# Fitting a minibinder to a cobalt ABC transporter ATPase

This site on the cobalt ABC transporter ATPase from Clostridium posed a problem of mixed chemistry. Exposed phenylalanine, methionine and leucine side chains lay among amides, charged groups and open stretches of loop backbone. A binder had to cover the greasy surface while compensating for any water it stripped from the polar groups nearby.

Target sequence: MGKDILEVDKVTYKYPDGYEAIKDISFKVKEGEKIGLIGANGAGKSTVLQLIAGLYFCNEGRIVVDNVEVGKKSLKEVRKNLGFVFQDSDNQLFMNTVYEDISFGLRSNKVSEEDVNVRVIEILNQLSMEKLKDKEIYKLSGGQKKIISIAGVIVMKPKIILMDEPTASLDPKSRRNIINIIRNIPKTFIIATHDLDMILDCCERVVILLDGEVIAIGKSEELLRNKEVLEKANLELPLSFQR

Starting minibinder, with 66 residues and three helices: MLSERTRRNFRFLKAALDALDNGDYGNPELIPYAQFVASMADTDGLRELIDEYEEEDEEEQEEAEQ

This is the structural model for those sequences.
């Protein structure tokens, strides 16, 4: 846990329409660390995740994933180390059944059918979803869809897991279940969300964005108690710190 | 046999594979598919797998029509 696995170094990004979404940001993430990426809507959270994943490329600066600089020629090597859990699970679950959907990435990497079966059953057991193996995706609850989306990412064994609003639109029980699952996975996470109580539960550190800039980095317990910093970022205190 | 939803998804995944190679995402519906593709190390393997599923689906549809 002492090695940086992600470095974002002086990154600036402007969308094709001219909007400068990210303005000279820098931060680092250690292997095995769970870090929160917070800010109001429009602060740049999703753009940062997309740049890390190599969907877009920064105009200035650099991003380094597991000692590989993200660029057009390195995408295959960078992608081996990343997993991405989307806000809307319906945009990530492509197949008819749970088994088929989790198998999809493994099969694209030419994993044998015997090994596919072993790994899919293992992840479903780990997440307590074994009874859903043959269930059709459209019959799943929103919480179940989110857990199955996580399974499909983790079964690929990424080193870094990117999550965009992983608890959005979930009922309180499903939200708690997702938080517990994330806490129990010993991997590097970058969690972009407005759900500050989730960050307190899951993450040791937080990066606070405002209008494409990093305005604070530090321990979650300290920064999320700091009303002045949160109000500057157009955020309120976590609900657990409001009386 | 593939559902209509999966057939649509495969069409968009293949479009996202093409778009990622040149960075051109003219359809906002492609962004989620491009994000998924961006987490895959073997994009050639992904394309081959989609083609295999589509070929099998076409064979199954032809057999069902007989």
């Amino acid at each position: 846990m002492g090695k940086d696995i992600l470095e974002v170094d002086k990154v600036t990004y402007k969308y094709p329409d001219g909007y400068e979404a990210i303005k000279d940001i820098s931060f680092k993430v250690k292997e095995g660390e769970k870090i929160g990426l917070i800010g109001a809507n429009g602060a740049g959270k999703s753009t940062v995740l997309q740049l890390i994943a190599g969907l877009y490329f920064c105009n200035e600066g650099r991003i380094v994933v597991d000692n590989v600089e993200v660029g057009k020629k390195s995408l295959k090597e960078v992608r081996k180390n990343l997993g991405f859990v989307f806000q809307d699970s319906d945009n990530q679950l492509f197949m008819n059944t749970v088994y088929e959907d989790i198998s999809f990435g493994l099969r694209s990497n030419k994993v044998s059918e015997e090994d596919v079966n072993v790994r899919v059953i293992e992840i479903l057991n780990q997440l307590s979803m074994e009874k859903l193996k043959d269930k059709e995706i459209y019959k799943l609850s929103g919480g179940q869809k989110k857990i199955i989306s996580i399974a499909g990412v983790i079964v690929m064994k990424p080193k870094i897991i990117l999550m965009d609003e992983p608890t959005a639109s979930l009922d309180p029980k499903s939200r708690r279940n997702i938080i517990n699952i994330i806490r129990n996975i010993p991997k590097t996470f970058i969690i972009a969300t407005h759900d500050l109580d989730m960050i307190l539960d899951c993450c040791e550190r937080v990066v606070i964005l405002l209008d494409g800039e990093v305005i604070a980095i530090g321990k979650s317990e300290e920064l999320l108690r700091n009303k002045e910093v949160l109000e500057k970022a157009n955020l309120e205190l976590p609900l657990s710190f409001q009386r | 046999m593939l559902s209509e939803r999966t057939r649509r998804n495969f069409r968009f995944l293949k479009a996202a594979l093409d778009a990622l190679d040149n960075g051109d995402y003219g359809n906002p519906e492609l962004i989620p598919y491009a994000q998924f593709v961006a987490s895959m190390a073997d994009t050639d393997g992904l394309r081959e797998l989609i083609d295999e599923y589509e070929e099998e689906d076409e064979e199954e549809q032809e057999e069902a029509e007989q």

All structures and binding outcomes described here were computed rather than measured. Each variant was made from the current lead, initially the starting design, and compared with it. Target residues are always labelled as such; all others belong to the binder.

## 1. P32->Y/G45->L

The P32->Y/G45->L variant was predicted to be equivalent to the current lead. In helix 2, tyrosine rested against target N91, as proline had. In helix 3, G45 had only grazed target S108 and K110, whereas leucine lay against target N109 and K110. The added contact brought no clear benefit, and neither mutation was kept.

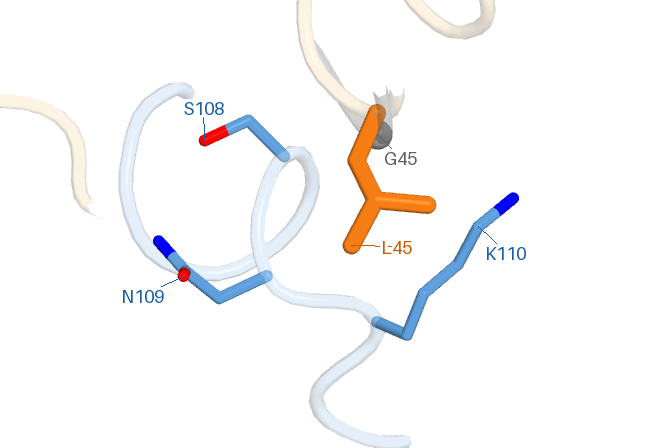
G45->L beside target S108, N109 and K110, with the old side chain gray, the new one orange and target residues blue. Here and below, any dashes link polar atoms that lie close in one sampled model; the discussion ignores those that don't recur across predictions.

## 2. G45->H

Predicted binding after G45->H was about the same. Histidine met target S108 and K110 and hydrogen-bonded to the backbone of target R107, while target K110 switched its salt bridge from E48 to D42. Enlarging this position again made little difference, so glycine stayed.

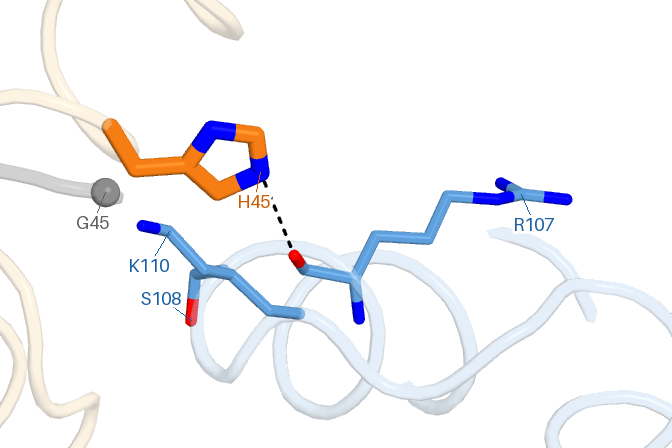
G45->H near target R107, S108 and K110.

## 3. P32->S/A38->T

With P32->S/A38->T, modelled binding held steady. Serine preserved the contact with target N91. Farther along helix 2, position 38 traded its backbone hydrogen bond to target R79 for contact with target A53 and L55, plausible partners for threonine's methyl group. Gains and losses may have cancelled, and the lead was unchanged.

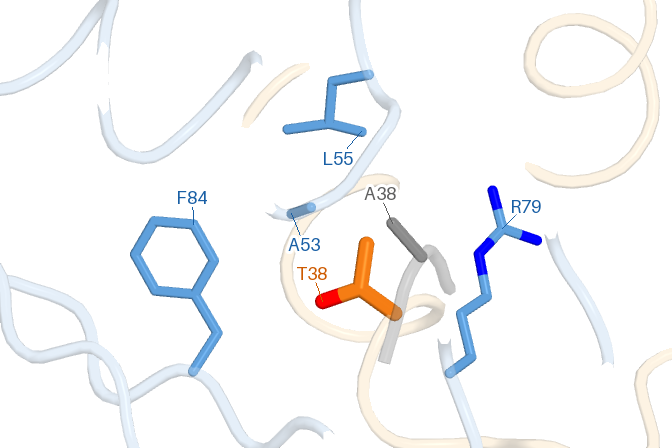
A38->T among target A53, L55, R79 and F84.

## 4. R5->L

For binding to the target, R5->L was predicted to be neutral. Arginine in helix 1 had hydrogen-bonded to the backbone of target L93 and M95, while leucine found no lasting partner. Those bonds apparently contributed little overall, perhaps because ordering a long, well-hydrated side chain has its own cost. R5 was retained.

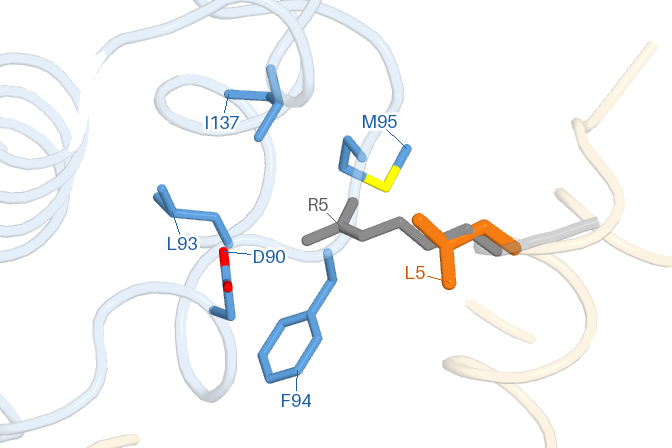
R5->L with target D90, L93, F94, M95 and I137.

## 5. L20->A/Y33->E

The prediction placed L20->A/Y33->E level with the current lead. Shortening L20 in helix 1 removed faint contacts with target L55 and R79. In helix 2, Y33 had leaned on target F94, whereas glutamate lay against target F86, N91 and Q92. The binder also shifted on the target, making the individual effects hard to separate. The pair was not kept.

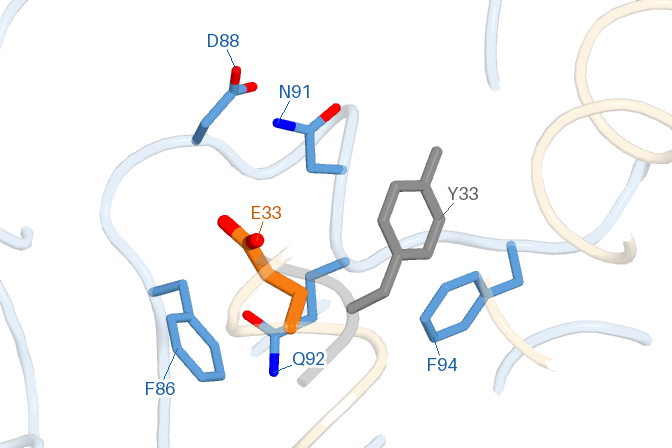
Y33->E with target F86, D88, N91, Q92 and F94.

## 6. P32->Y/A41->I

Once given P32->Y/A41->I, the binder was expected to hold the target more loosely. Loop residue A41 had nestled against target R79 and K80, but isoleucine merely brushed target N109. Position 32 exchanged its contact with target N91 for a glancing one with target F86.

Since variant 1 had tolerated Y32, a poor fit of the branched isoleucine was a reasonable suspicion, although it was never tested alone. Both mutations were dropped.

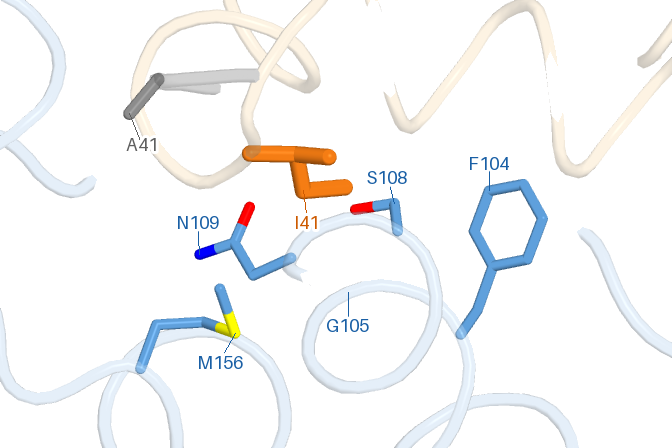
A41->I, with the old binder laid onto the new pose, near target F104, G105, S108, N109 and M156.

## 7. N9->A

The N9->A variant was predicted to be better than the current lead. Asparagine in helix 1 had both touched target F94 and hydrogen-bonded to its backbone. Alanine gave up the bond but kept the contact, and neighboring F10 now reached target F94 too, while Y33 lost touch with it.

Burying an amide means removing its water, a cost that a hydrogen bond does not always repay. A small, nonpolar, helix-favoring residue probably suited this aromatic surface better. The variant became the current lead.

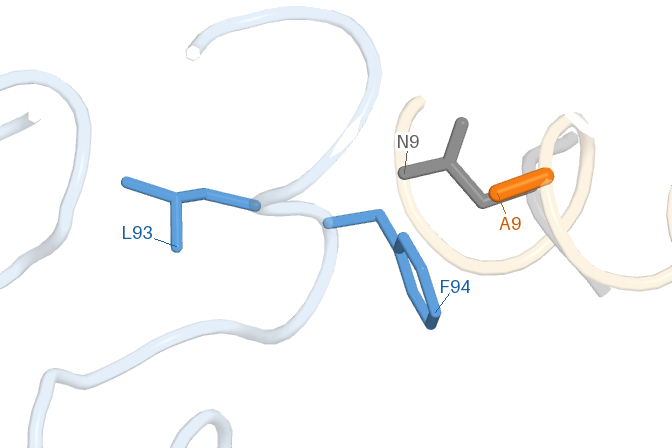
N9->A beside target L93 and F94.

## 8. M40->Q

Computed binding after M40->Q was essentially unchanged. Methionine, in the loop after helix 2, had sat against target G105; the more polar glutamine only skimmed target R79, G105 and S108. The methionine contact thus seemed dispensable, but with nothing gained, M40 stayed.

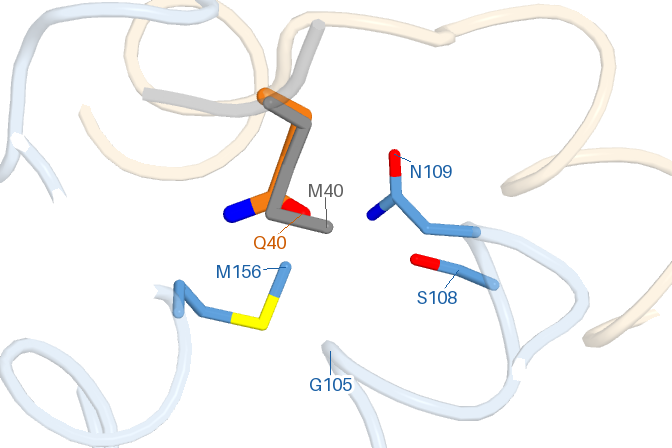
M40->Q near target G105, S108, N109 and M156.

## 9. M1->Q

With M1->Q, predicted binding stayed level. Both versions of the terminal residue hydrogen-bonded to target N96 through their own backbone, which probably explained the indifference to the side chain. The mutation was not carried forward.

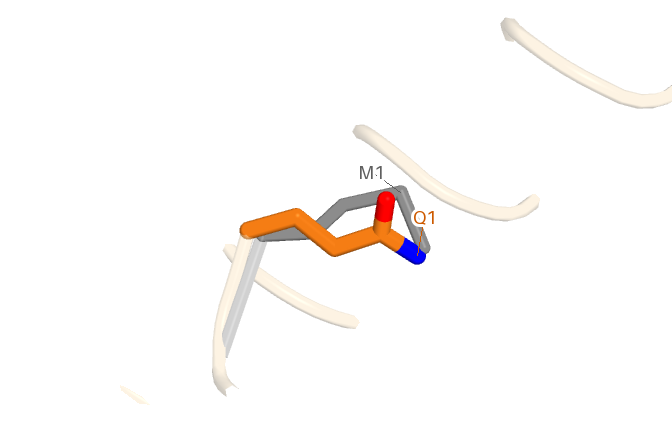
M1->Q, with no target residue close enough to be drawn.

## 10. P32->S/L46->S

The effect of P32->S/L46->S on binding was computed to be neutral. S32 touched target F86 as well as target N91. In helix 3, L46 had covered target F104 and S108, but serine scarcely reached the latter. New contacts from Q35 to target L55 and F84 may have offset the lost hydrophobic cover. The lead remained as it was.

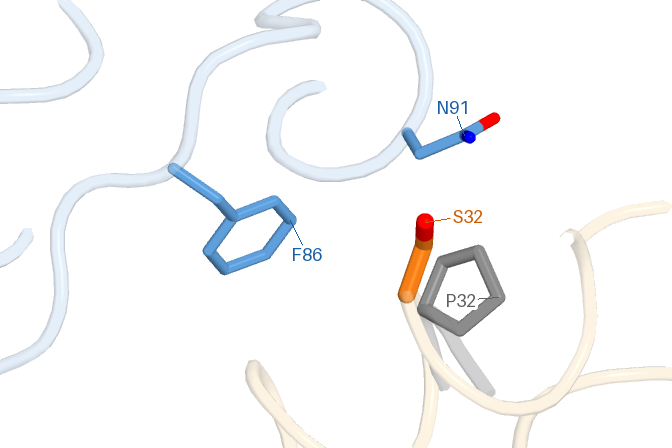
P32->S beside target F86 and N91.

## 11. F10->Y/E48->R

Modelling placed F10->Y/E48->R below the current lead. In helix 1, tyrosine kept phenylalanine's contacts with target M95 and F104 but lost target F94. In helix 3, arginine replaced a salt bridge to target K110 with a close approach of positive charges. Either a hydroxyl in the hydrophobic patch or the repulsion could have been responsible, and both mutations were discarded.

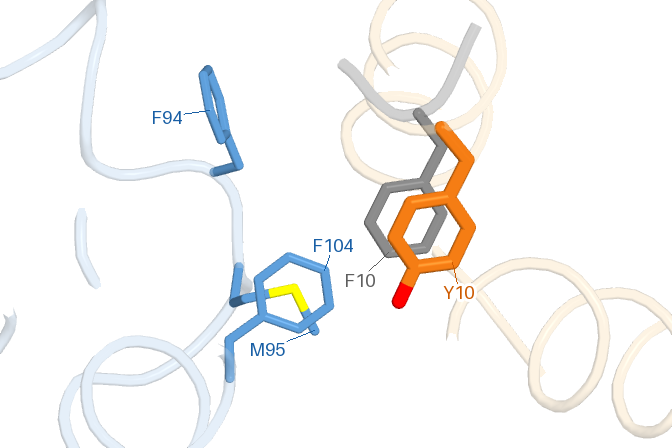
F10->Y with target F94, M95 and F104.

## 12. Y25->H/Y53->H

Carrying Y25->H/Y53->H, the binder was predicted to attach less tightly. Loop residue Y25 had rested on target L55; histidine instead bonded to that residue's backbone and touched target Y56. In helix 3, Y53 had covered target M95 and F104 while hydrogen-bonding to target E100 and R107. The shorter H53 lost those bonds and hardly reached the hydrophobic pair.

Position 53 looked the likelier cause, though the double mutation could not establish that. Both tyrosines stayed.

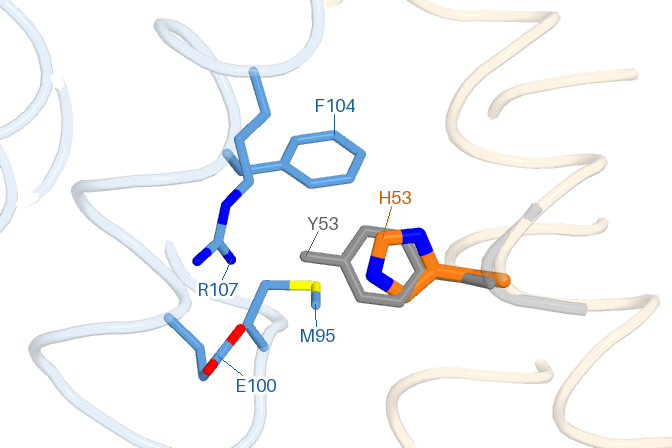
Y53->H with target M95, E100, F104 and R107.

## 13. M40->K/E63->A

The M40->K/E63->A variant was computed to match the current lead. Lysine gave up the contact with target G105 and only grazed target R79, again suggesting a tolerant position 40. Position 63, late in helix 3, had no stable partner on the target in either form. Neither mutation was kept.

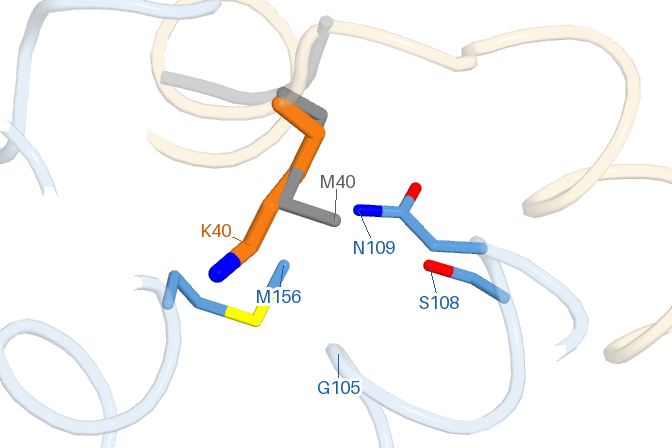
M40->K near target G105, S108, N109 and M156.

## 14. S3->A

Binding after S3->A was expected to be about the same. Removing the hydroxyl from this loop residue cost a hydrogen bond to target N96. R5 gained a salt bridge to target D90, which may have compensated. Serine remained in the lead.

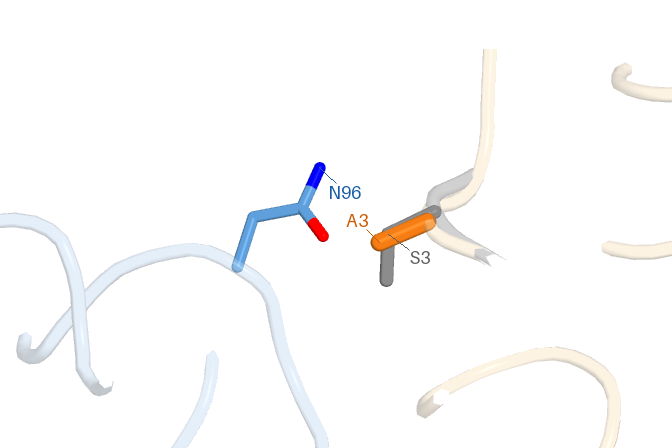
S3->A beside target N96.

## 15. V37->L/T43->A

With V37->L/T43->A, computed binding held steady. Position 37 in helix 2 stayed at the fringe of target R79, and position 43 in helix 3 lost its own faint contact with that arginine. Both seemed peripheral to the interface, and the lead was unchanged.

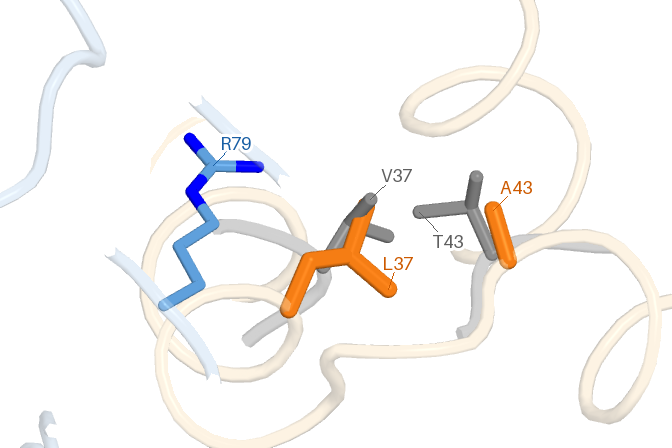
V37->L/T43->A near target R79.

## 16. Y33->F/E55->A

For binding to the target, Y33->F/E55->A was predicted to be beneficial. Neither position 33 in helix 2 nor position 55 in helix 3 touched the target consistently before or after, so their direct contacts did not explain the gain.

Elsewhere, Q35 acquired a hydrogen bond to target Q50 and contacts with target L55 and F84, suggesting that helix 2 had settled differently. Neither mutation could be credited alone, and both entered the current lead.

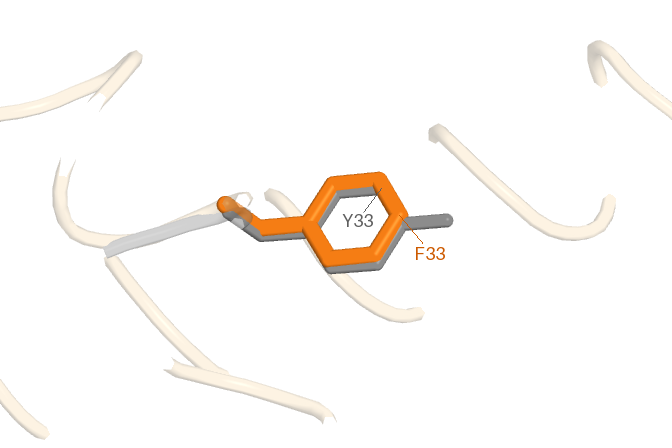
Y33->F, with no target residue close enough to be drawn.

## 17. P32->D

The prediction placed P32->D above the current lead. Proline had simply touched target N91. Aspartate kept that contact, added a hydrogen bond to it and reached target F86. E29 and F33 also met target N91, and S39 bonded to the backbone of target F84.

These gains apparently outweighed the nearby negative charge of target D88. A carboxylate is a good acceptor for an asparagine amide, and neither serine nor tyrosine had formed this bond in the earlier paired mutations. D32 was kept.

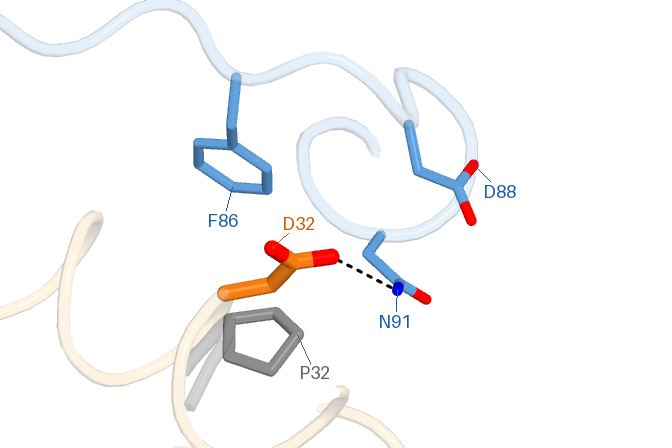
P32->D with target F86, D88 and N91.

## What this target wants from a binder

The best design combined N9->A/P32->D/Y33->F/E55->A. It was predicted to bind far better than the starting design, with a confidently modelled interface.

Final sequence: MLSERTRRAFRFLKAALDALDNGDYGNPELIDFAQFVASMADTDGLRELIDEYEAEDEEEQEEAEQ

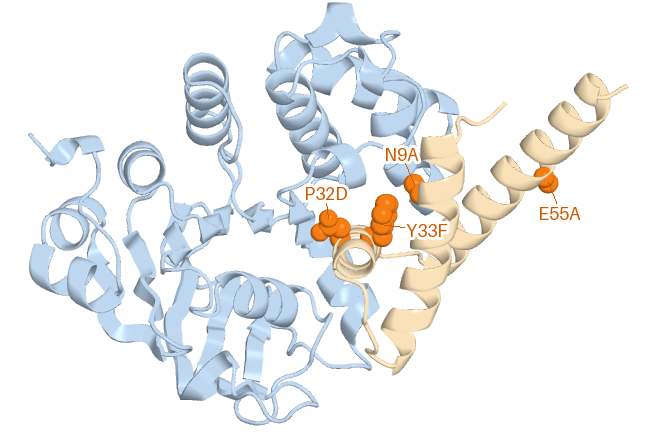
The final complex, with the target pale blue, the binder pale orange and side chains that differ from the start as orange spheres.

The predictions favored hydrophobic cover over target F86, F94, M95 and F104. This came from a small alanine at position 9, aromatic F10, F36 and Y53, and leucines at 13, 46 and 49. Around that core they favored matched polar groups: D32 with target N91, Q35 with target Q50, T6 with target N96, the Y53 hydroxyl with target R107, and acidic E48 with target K110. Y25 covered target L55 and Y56, while F33 and A55 were favored as a pair.

Extra bulk at position 45 brought no predicted gain, and positions 1, 3, 5 and 40 tolerated the substitutions tried. The predictions argued against bulky residues at both 32 and 41, a hydroxyl at 10 combined with a positive charge at 48, and histidines in place of the tyrosines at 25 and 53. Each of those warnings rested on a double mutation.